# Designing a nanobody against a PqqD family protein

Our target is a PqqD family protein from an unclassified Sphingomonas: MIDDHSIIRRRPDLITADVDGESIVLNSVTGTFYQLNASAARIWQLVESPQTLAAMVAHLTERFDVTAEQCRVDVLELIESLQGRGLVETA

Our starting binder is this nanobody, numbered sequentially along its chain: QVQLVESGGGLVQAGGSLRLSCAVSGRTFIFATFGWFRQAPGKEREFVATISWGEPYTLYADSVKGRFTISRDTAKNMVFLQMNSLKIEDTALYYCAVQDPFGLSDSGNEKGYDYWGQGTQVTVSS

Predicted complex (target, then binder):
Amino acid sequence: MIDDHSIIRRRPDLITADVDGESIVLNSVTGTFYQLNASAARIWQLVESPQTLAAMVAHLTERFDVTAEQCRVDVLELIESLQGRGLVETA
Amino acid sequence: QVQLVESGGGLVQAGGSLRLSCAVSGRTFIFATFGWFRQAPGKEREFVATISWGEPYTLYADSVKGRFTISRDTAKNMVFLQMNSLKIEDTALYYCAVQDPFGLSDSGNEKGYDYWGQGTQVTVSS
Repeated sequence: MIDDHSIIRRRPDLITADVDGESIVLNSVTGTFYQLNASAARIWQLVESPQTLAAMVAHLTERFDVTAEQCRVDVLELIESLQGRGLVETA
Repeated sequence: QVQLVESGGGLVQAGGSLRLSCAVSGRTFIFATFGWFRQAPGKEREFVATISWGEPYTLYADSVKGRFTISRDTAKNMVFLQMNSLKIEDTALYYCAVQDPFGLSDSGNEKGYDYWGQGTQVTVSS
């Protein structure tokens, strides 16, 4: 269960390449590739260092024309998707 | 559920301009990317341009750089394609589409797009 104080970080053994504002993420253990669009790549950049959900929402709310409530819902959905794909974990 | 409806197509002379609109219904995810694709008769559908919804990052196919501009209006929930200096080879059915943020393909690949409009026809005459 992810809440505002959960720390989100990249899993180990991942290799990132940035291409034209998008990211390619390789799981070096499984050989699986993921293409992240520009928006998902932004989140991926934020979790280069461990981040709380609250910190990510604050950062994005400064840049996006969106309420904190809408931003939180969308960030949580994206983080859960990354977690389900084995790209991030909670600490 | 996102629904997309294109409009603004028509007949235009070479060298002319046309602006396509894509009305987006439903809740728009801030990490969504919208794209314009086109398909000429007898050809495969090809990438034209993309724009990210939240922070407007854009990409263009080489064939349209400098002539076409993609934009969006978050207040009106719309995506636009301004097409200038139109050429006969721009004749095609133009589609608006929206991408899942976790595509197994880049934003220029139609396989990464989950929802598509019906298309609007653009015909460029000499």

All structures and binding effects here come from computation, not measurement.

## G54L

After G54L in CDR2, the binder is predicted to bind much tighter. Glycine only grazes the target's Phe64, whereas leucine nestles against Ser39, Leu60 and Phe64, plausibly covering an underused hydrophobic patch. Although binder Ser107 loses its hydrogen bonds to target Glu22, we carry Leu54 forward.

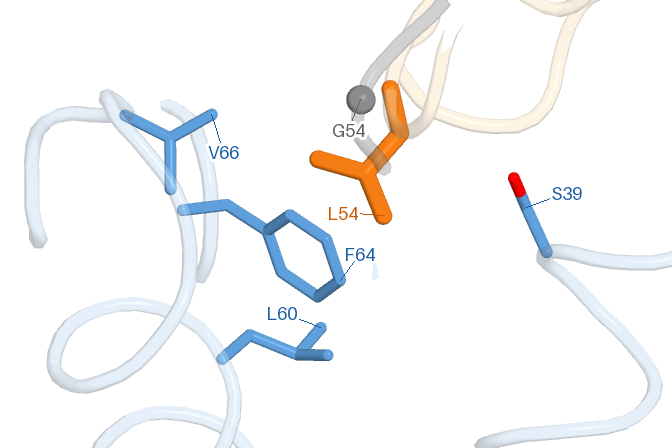
G54L near target Ser39, Leu60, Phe64 and Val66, with the old side chain gray, the new one orange and target residues blue. Each close-up shows one of several predicted models, with close polar atoms joined by dashes; the discussion ignores those that don't recur across predictions.

## L54T

The binder is altered by L54T. Its predicted grip is thereby greatly loosened. No reliable pose emerges, so we can only infer that small, polar threonine is a poor substitute for leucine against the target's Leu60 and Phe64.

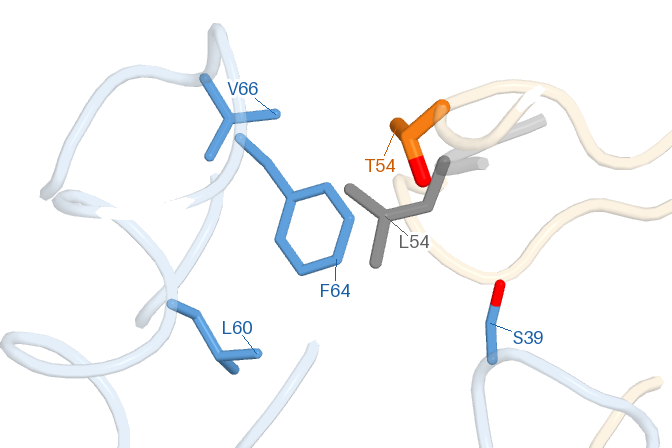
L54T with target Ser39, Leu60, Phe64 and Val66.

## L54I

The computed verdict on L54I is reduced binding. Isoleucine keeps the target's Phe64 and reaches Val66, but gives up Ser39 and Leu60. Both side chains are hydrophobic and equally large, so shape probably matters: isoleucine branches closer to the backbone. Leu54 stays.

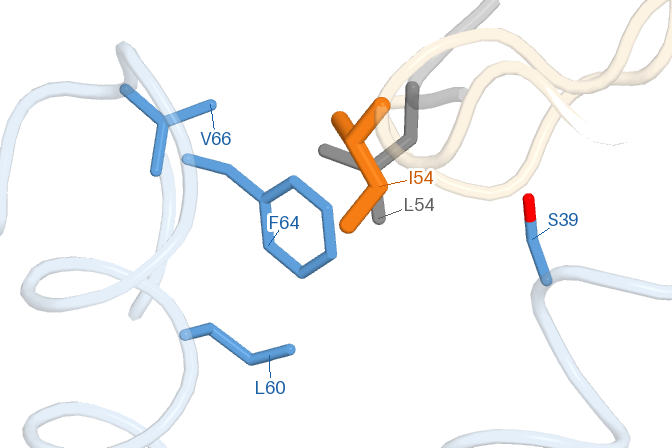
L54I with target Ser39, Leu60, Phe64 and Val66.

## F102L

Candidate F102L, in CDR3, is modeled as equivalent to the best design so far. Phenylalanine lies against the target's Leu36, Ser81, Leu82 and Arg85, while leucine meets Glu77 and Leu78 instead. Binder Arg27 also gains a salt bridge to target Glu77. The gains and losses may cancel, and we leave this mutation behind.

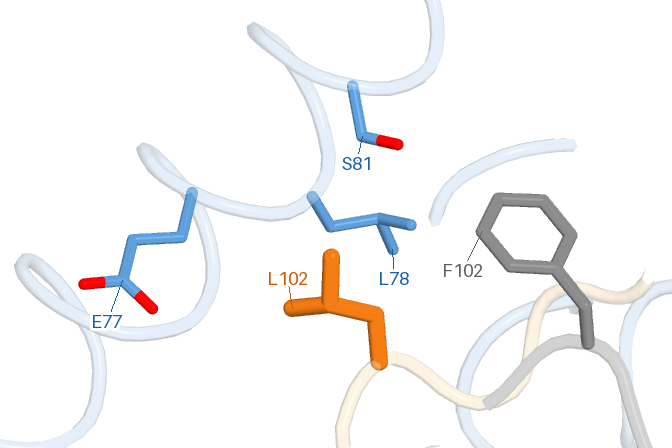
F102L near target Glu77, Leu78 and Ser81, with the old binder laid onto the new pose.

## G103N

Modeling suggests that, upon G103N, the binder retains its affinity. This CDR3 glycine only brushes the target's Gln35, and asparagine finds no lasting partner. Binder Ser107 regains a hydrogen bond to target Glu22 without evident benefit, so we keep glycine.

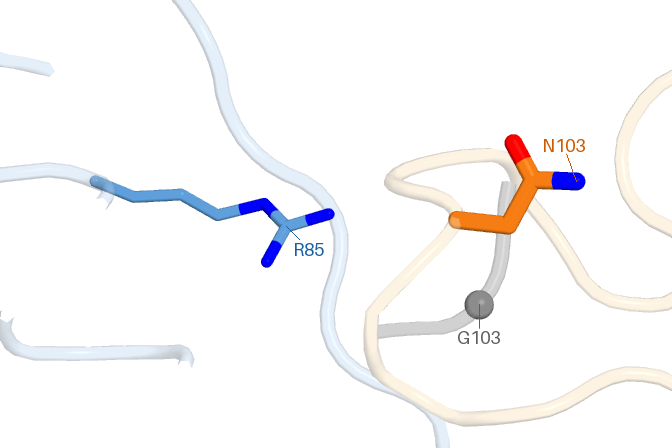
G103N near target Arg85, with the old binder laid onto the new pose.

## L104S

The L104S candidate is predicted to bind much like the best design so far. Leucine here scarcely reaches the target's Gln35, so there seems little to lose when serine makes no stable contact. We keep leucine.

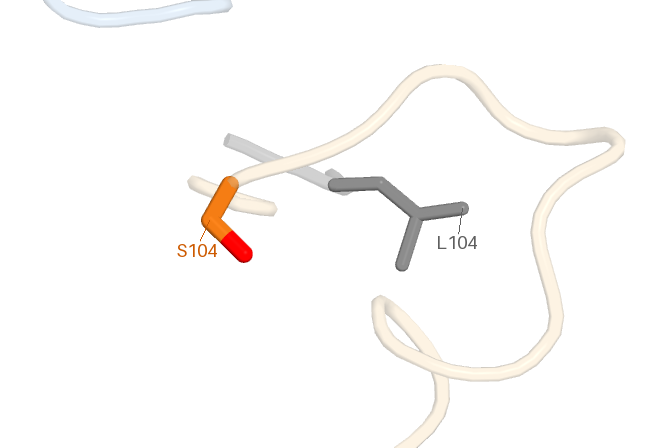
L104S, with no target residue close enough to draw.

## F29H

After F29H in CDR1, the binder is expected to bind about as before. Phenylalanine rests against the acidic Asp74 and Glu77 on a target helix. Histidine keeps the first contact and hydrogen-bonds to Glu77, a sensible polar match. Among other shifts, though, binder Phe31 loses its backbone hydrogen bond to target Asn37, perhaps offsetting the gain. We do not adopt it.

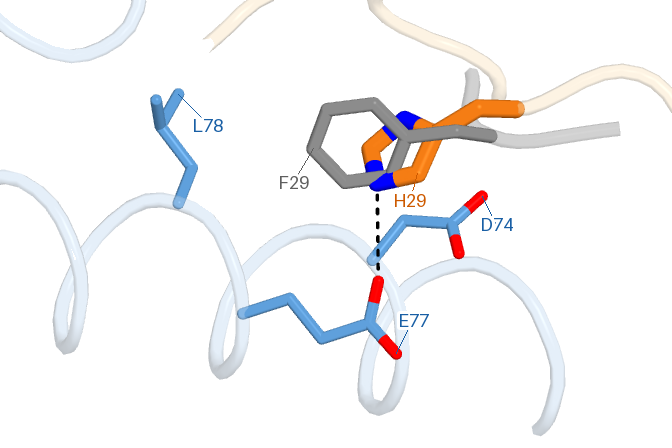
F29H with target Asp74, Glu77 and Leu78.

## D100N

The binder is altered by D100N, and its predicted grip stays as it was. Neither residue at this CDR3 position steadily engages the target, which may be why removing the charge matters little. Aspartate remains.

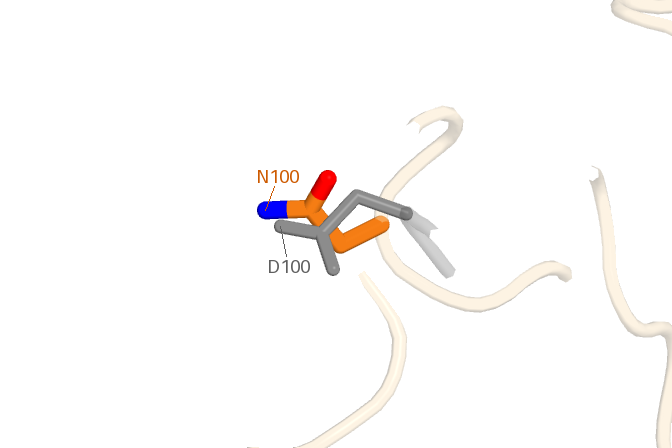
D100N, with no target residue near enough to show.

## F29S and F102I

The computed verdict on F29S with F102I is improved binding. Binder Ser29 leaves the target's Glu77 and only skims Asp74. Binder Ile102 keeps phenylalanine's target partners, Leu36, Ser81, Leu82 and Arg85, and adds Tyr34 and Leu78. The salt bridge from binder Arg27 to target Glu77 also appears.

Isoleucine may fit this largely hydrophobic site between strand and helix better than phenylalanine or leucine. But neither mutation is tested alone, so we cannot divide the credit. Both go forward.

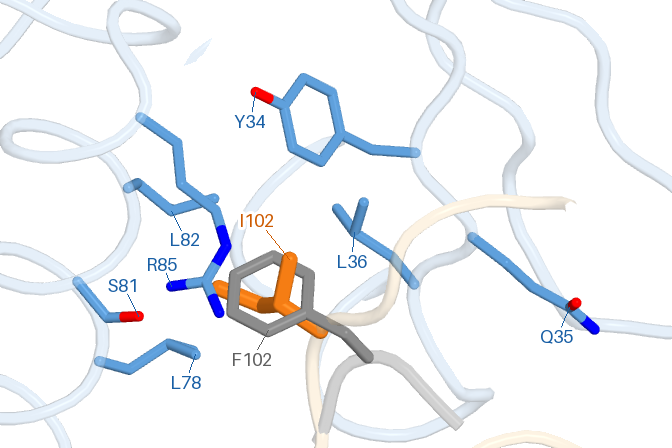
F102I with target Tyr34, Gln35, Leu36, Leu78, Ser81, Leu82 and Arg85.

## G103E and L104S

The candidate with G103E and L104S is modeled as equivalent to the best design so far. By now, binder position 103 has a backbone-to-backbone hydrogen bond with target Gln35, and position 104 leans on target Tyr34. Both contacts survive the mutations, which may explain the tie. We keep neither change.

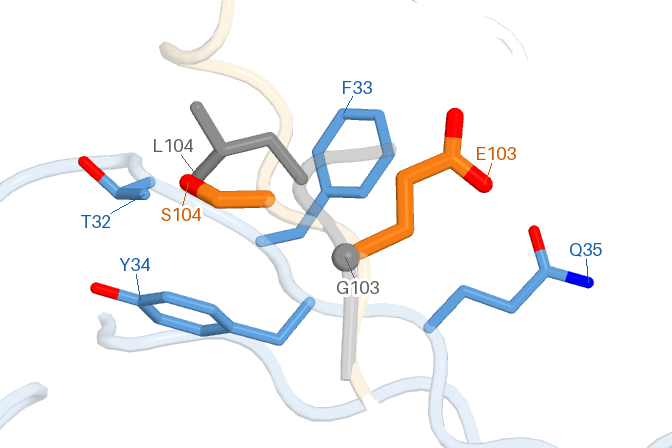
G103E and L104S with target Thr32, Phe33, Tyr34 and Gln35.

## D100Q

Modeling suggests that, upon D100Q, the binder retains its affinity. Aspartate has only glancing contact with the target's Asn37 and Arg85, and glutamine with Asn37 alone. Again the charge appears unimportant, and we leave Asp100 in place.

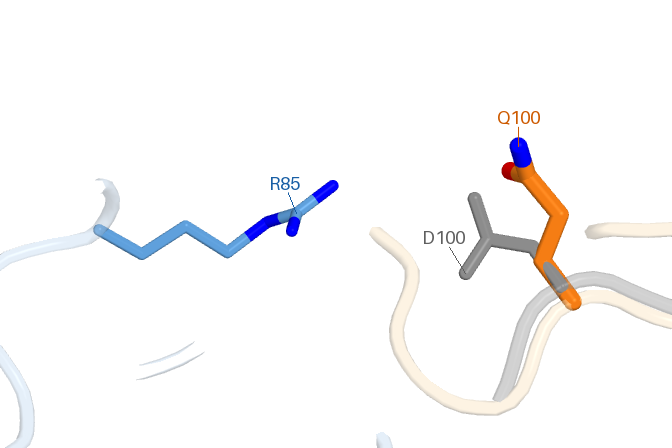
D100Q with target Arg85.

## D106S

The D106S candidate is predicted to bind more strongly than the best design so far. This CDR3 aspartate has no stable target contact, while serine lightly touches the target's Glu22 and Gln35. Next door, binder Ser107 recovers its hydrogen bonds to Glu22, and binder Pro101 settles against target Leu78. Removing a negative charge plausibly lets the loop approach the acidic Glu22. We carry Ser106 forward.

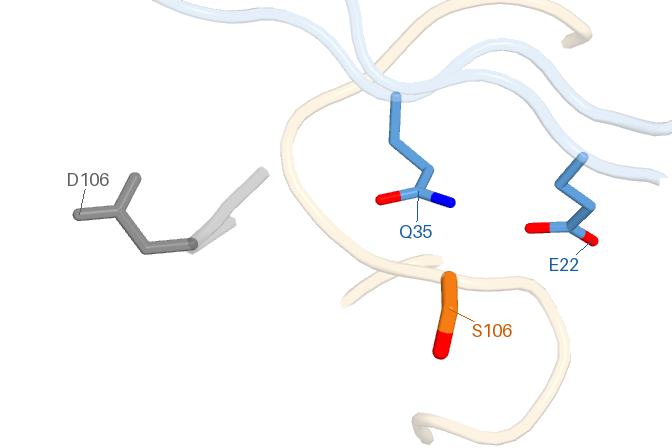
D106S near target Glu22 and Gln35, with the old binder laid onto the new pose.

## G103L

After G103L, the binder is predicted to bind more loosely. Leucine preserves the backbone bond to target Gln35 and adds packing there, while binder Ser105 engages target Phe33. However, binder Tyr57 loses its packing against target Asp20 and Gly21, and binder Ser107 its backbone bond to target Glu22. The local gain seems to cost more elsewhere, so glycine stays.

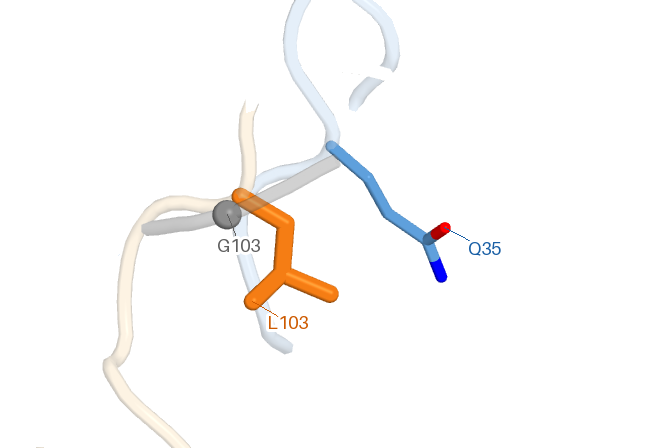
G103L with target Gln35.

## S106A

The binder is altered by S106A, leaving its predicted grip about the same. Alanine grazes the target's Glu22 and Gln35 just as serine does. This suggests that the earlier gain comes from losing aspartate rather than acquiring a hydroxyl. We keep serine.

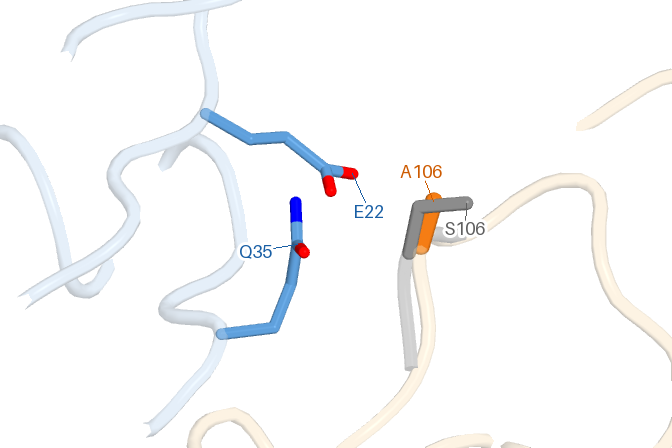
S106A with target Glu22 and Gln35.

## R27F

The computed verdict on R27F is reduced binding. This CDR1 arginine forms salt bridges with the target's Asp74 and Glu77. Phenylalanine has no charge to offer them and makes no lasting contact, which probably explains the loss. Arg27 stays.

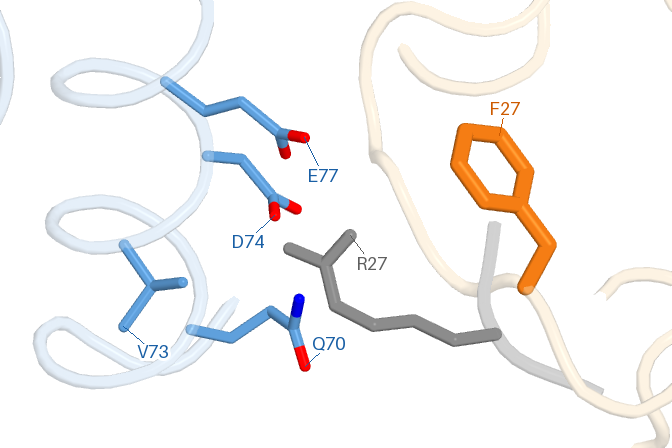
R27F with target Gln70, Val73, Asp74 and Glu77.

## Q99I and P101I

The candidate with Q99I and P101I is modeled as a compromised binder. Binder Gln99 brushes target Asn37, while binder Pro101 shares a backbone hydrogen bond with Asn37 and rests on target Leu78. Neither isoleucine holds a steady contact, and binder Ile102 loses target Tyr34, Leu82 and Arg85. Proline may help shape CDR3, but we cannot separate the two effects. We discard both mutations.

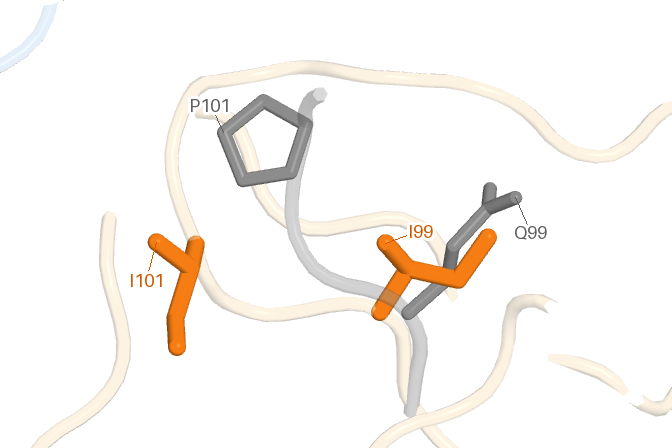
Q99I and P101I, with the old binder laid onto the new pose and no target residue close enough to draw.

## Y57S

Modeling suggests that, upon Y57S, the binder loses affinity. This CDR2 tyrosine hydrogen-bonds to the backbone of the target's Asp20 and lies against Asp20, Gly21 and Ala38. Serine keeps none of these contacts, presumably because it is too short. We retain tyrosine.

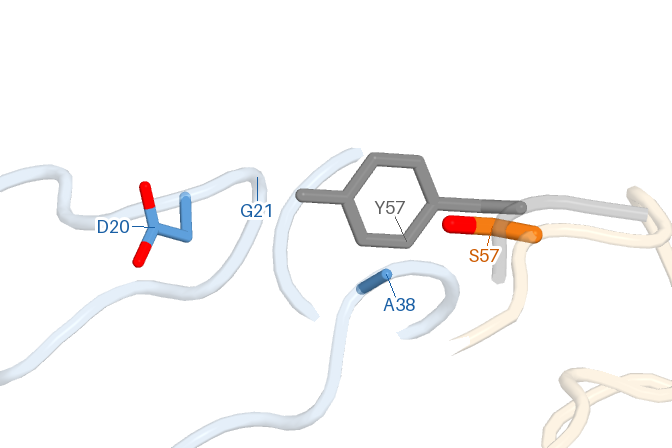
Y57S with target Asp20, Gly21 and Ala38.

## F29S, G54L, F102I and D106S together

Our best design overall carries these four mutations. It has a confidently modeled interface and is predicted to bind far better than the starting nanobody.

Here is its sequence: QVQLVESGGGLVQAGGSLRLSCAVSGRTSIFATFGWFRQAPGKEREFVATISWLEPYTLYADSVKGRFTISRDTAKNMVFLQMNSLKIEDTALYYCAVQDPIGLSSSGNEKGYDYWGQGTQVTVSS

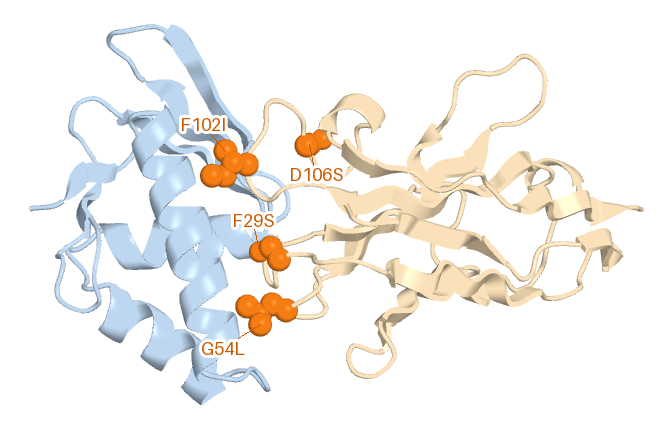
The final complex, with the target pale blue, the binder pale orange and the side chains changed from the start as orange spheres.

So what does this target want? The predictions favor hydrophobic side chains of a particular shape: leucine at binder position 54 against target Phe64 and, in combination with Ser29, isoleucine at 102 between the target's Tyr34 strand and Leu78 helix. They also favor a positive Arg27 facing target Asp74 and Glu77, an aromatic Tyr57 reaching the target's Asp20 loop, and a small, uncharged residue at 106, beside the bonds from binder Ser107 to target Glu22.

Binder Pro101 and Gly103 supply backbone hydrogen bonds to target Asn37 and Gln35. Binder Ile30 and Phe31 cover the target's helices, Thr33 bonds to target Asn37, and Glu55 pairs with target Arg42, although no mutation tests these four.

The predictions argue against glycine, threonine or isoleucine at binder position 54, aspartate at 106, leucine at 103 and paired isoleucines at 99 and 101, and against giving up Arg27's charge or Tyr57's reach.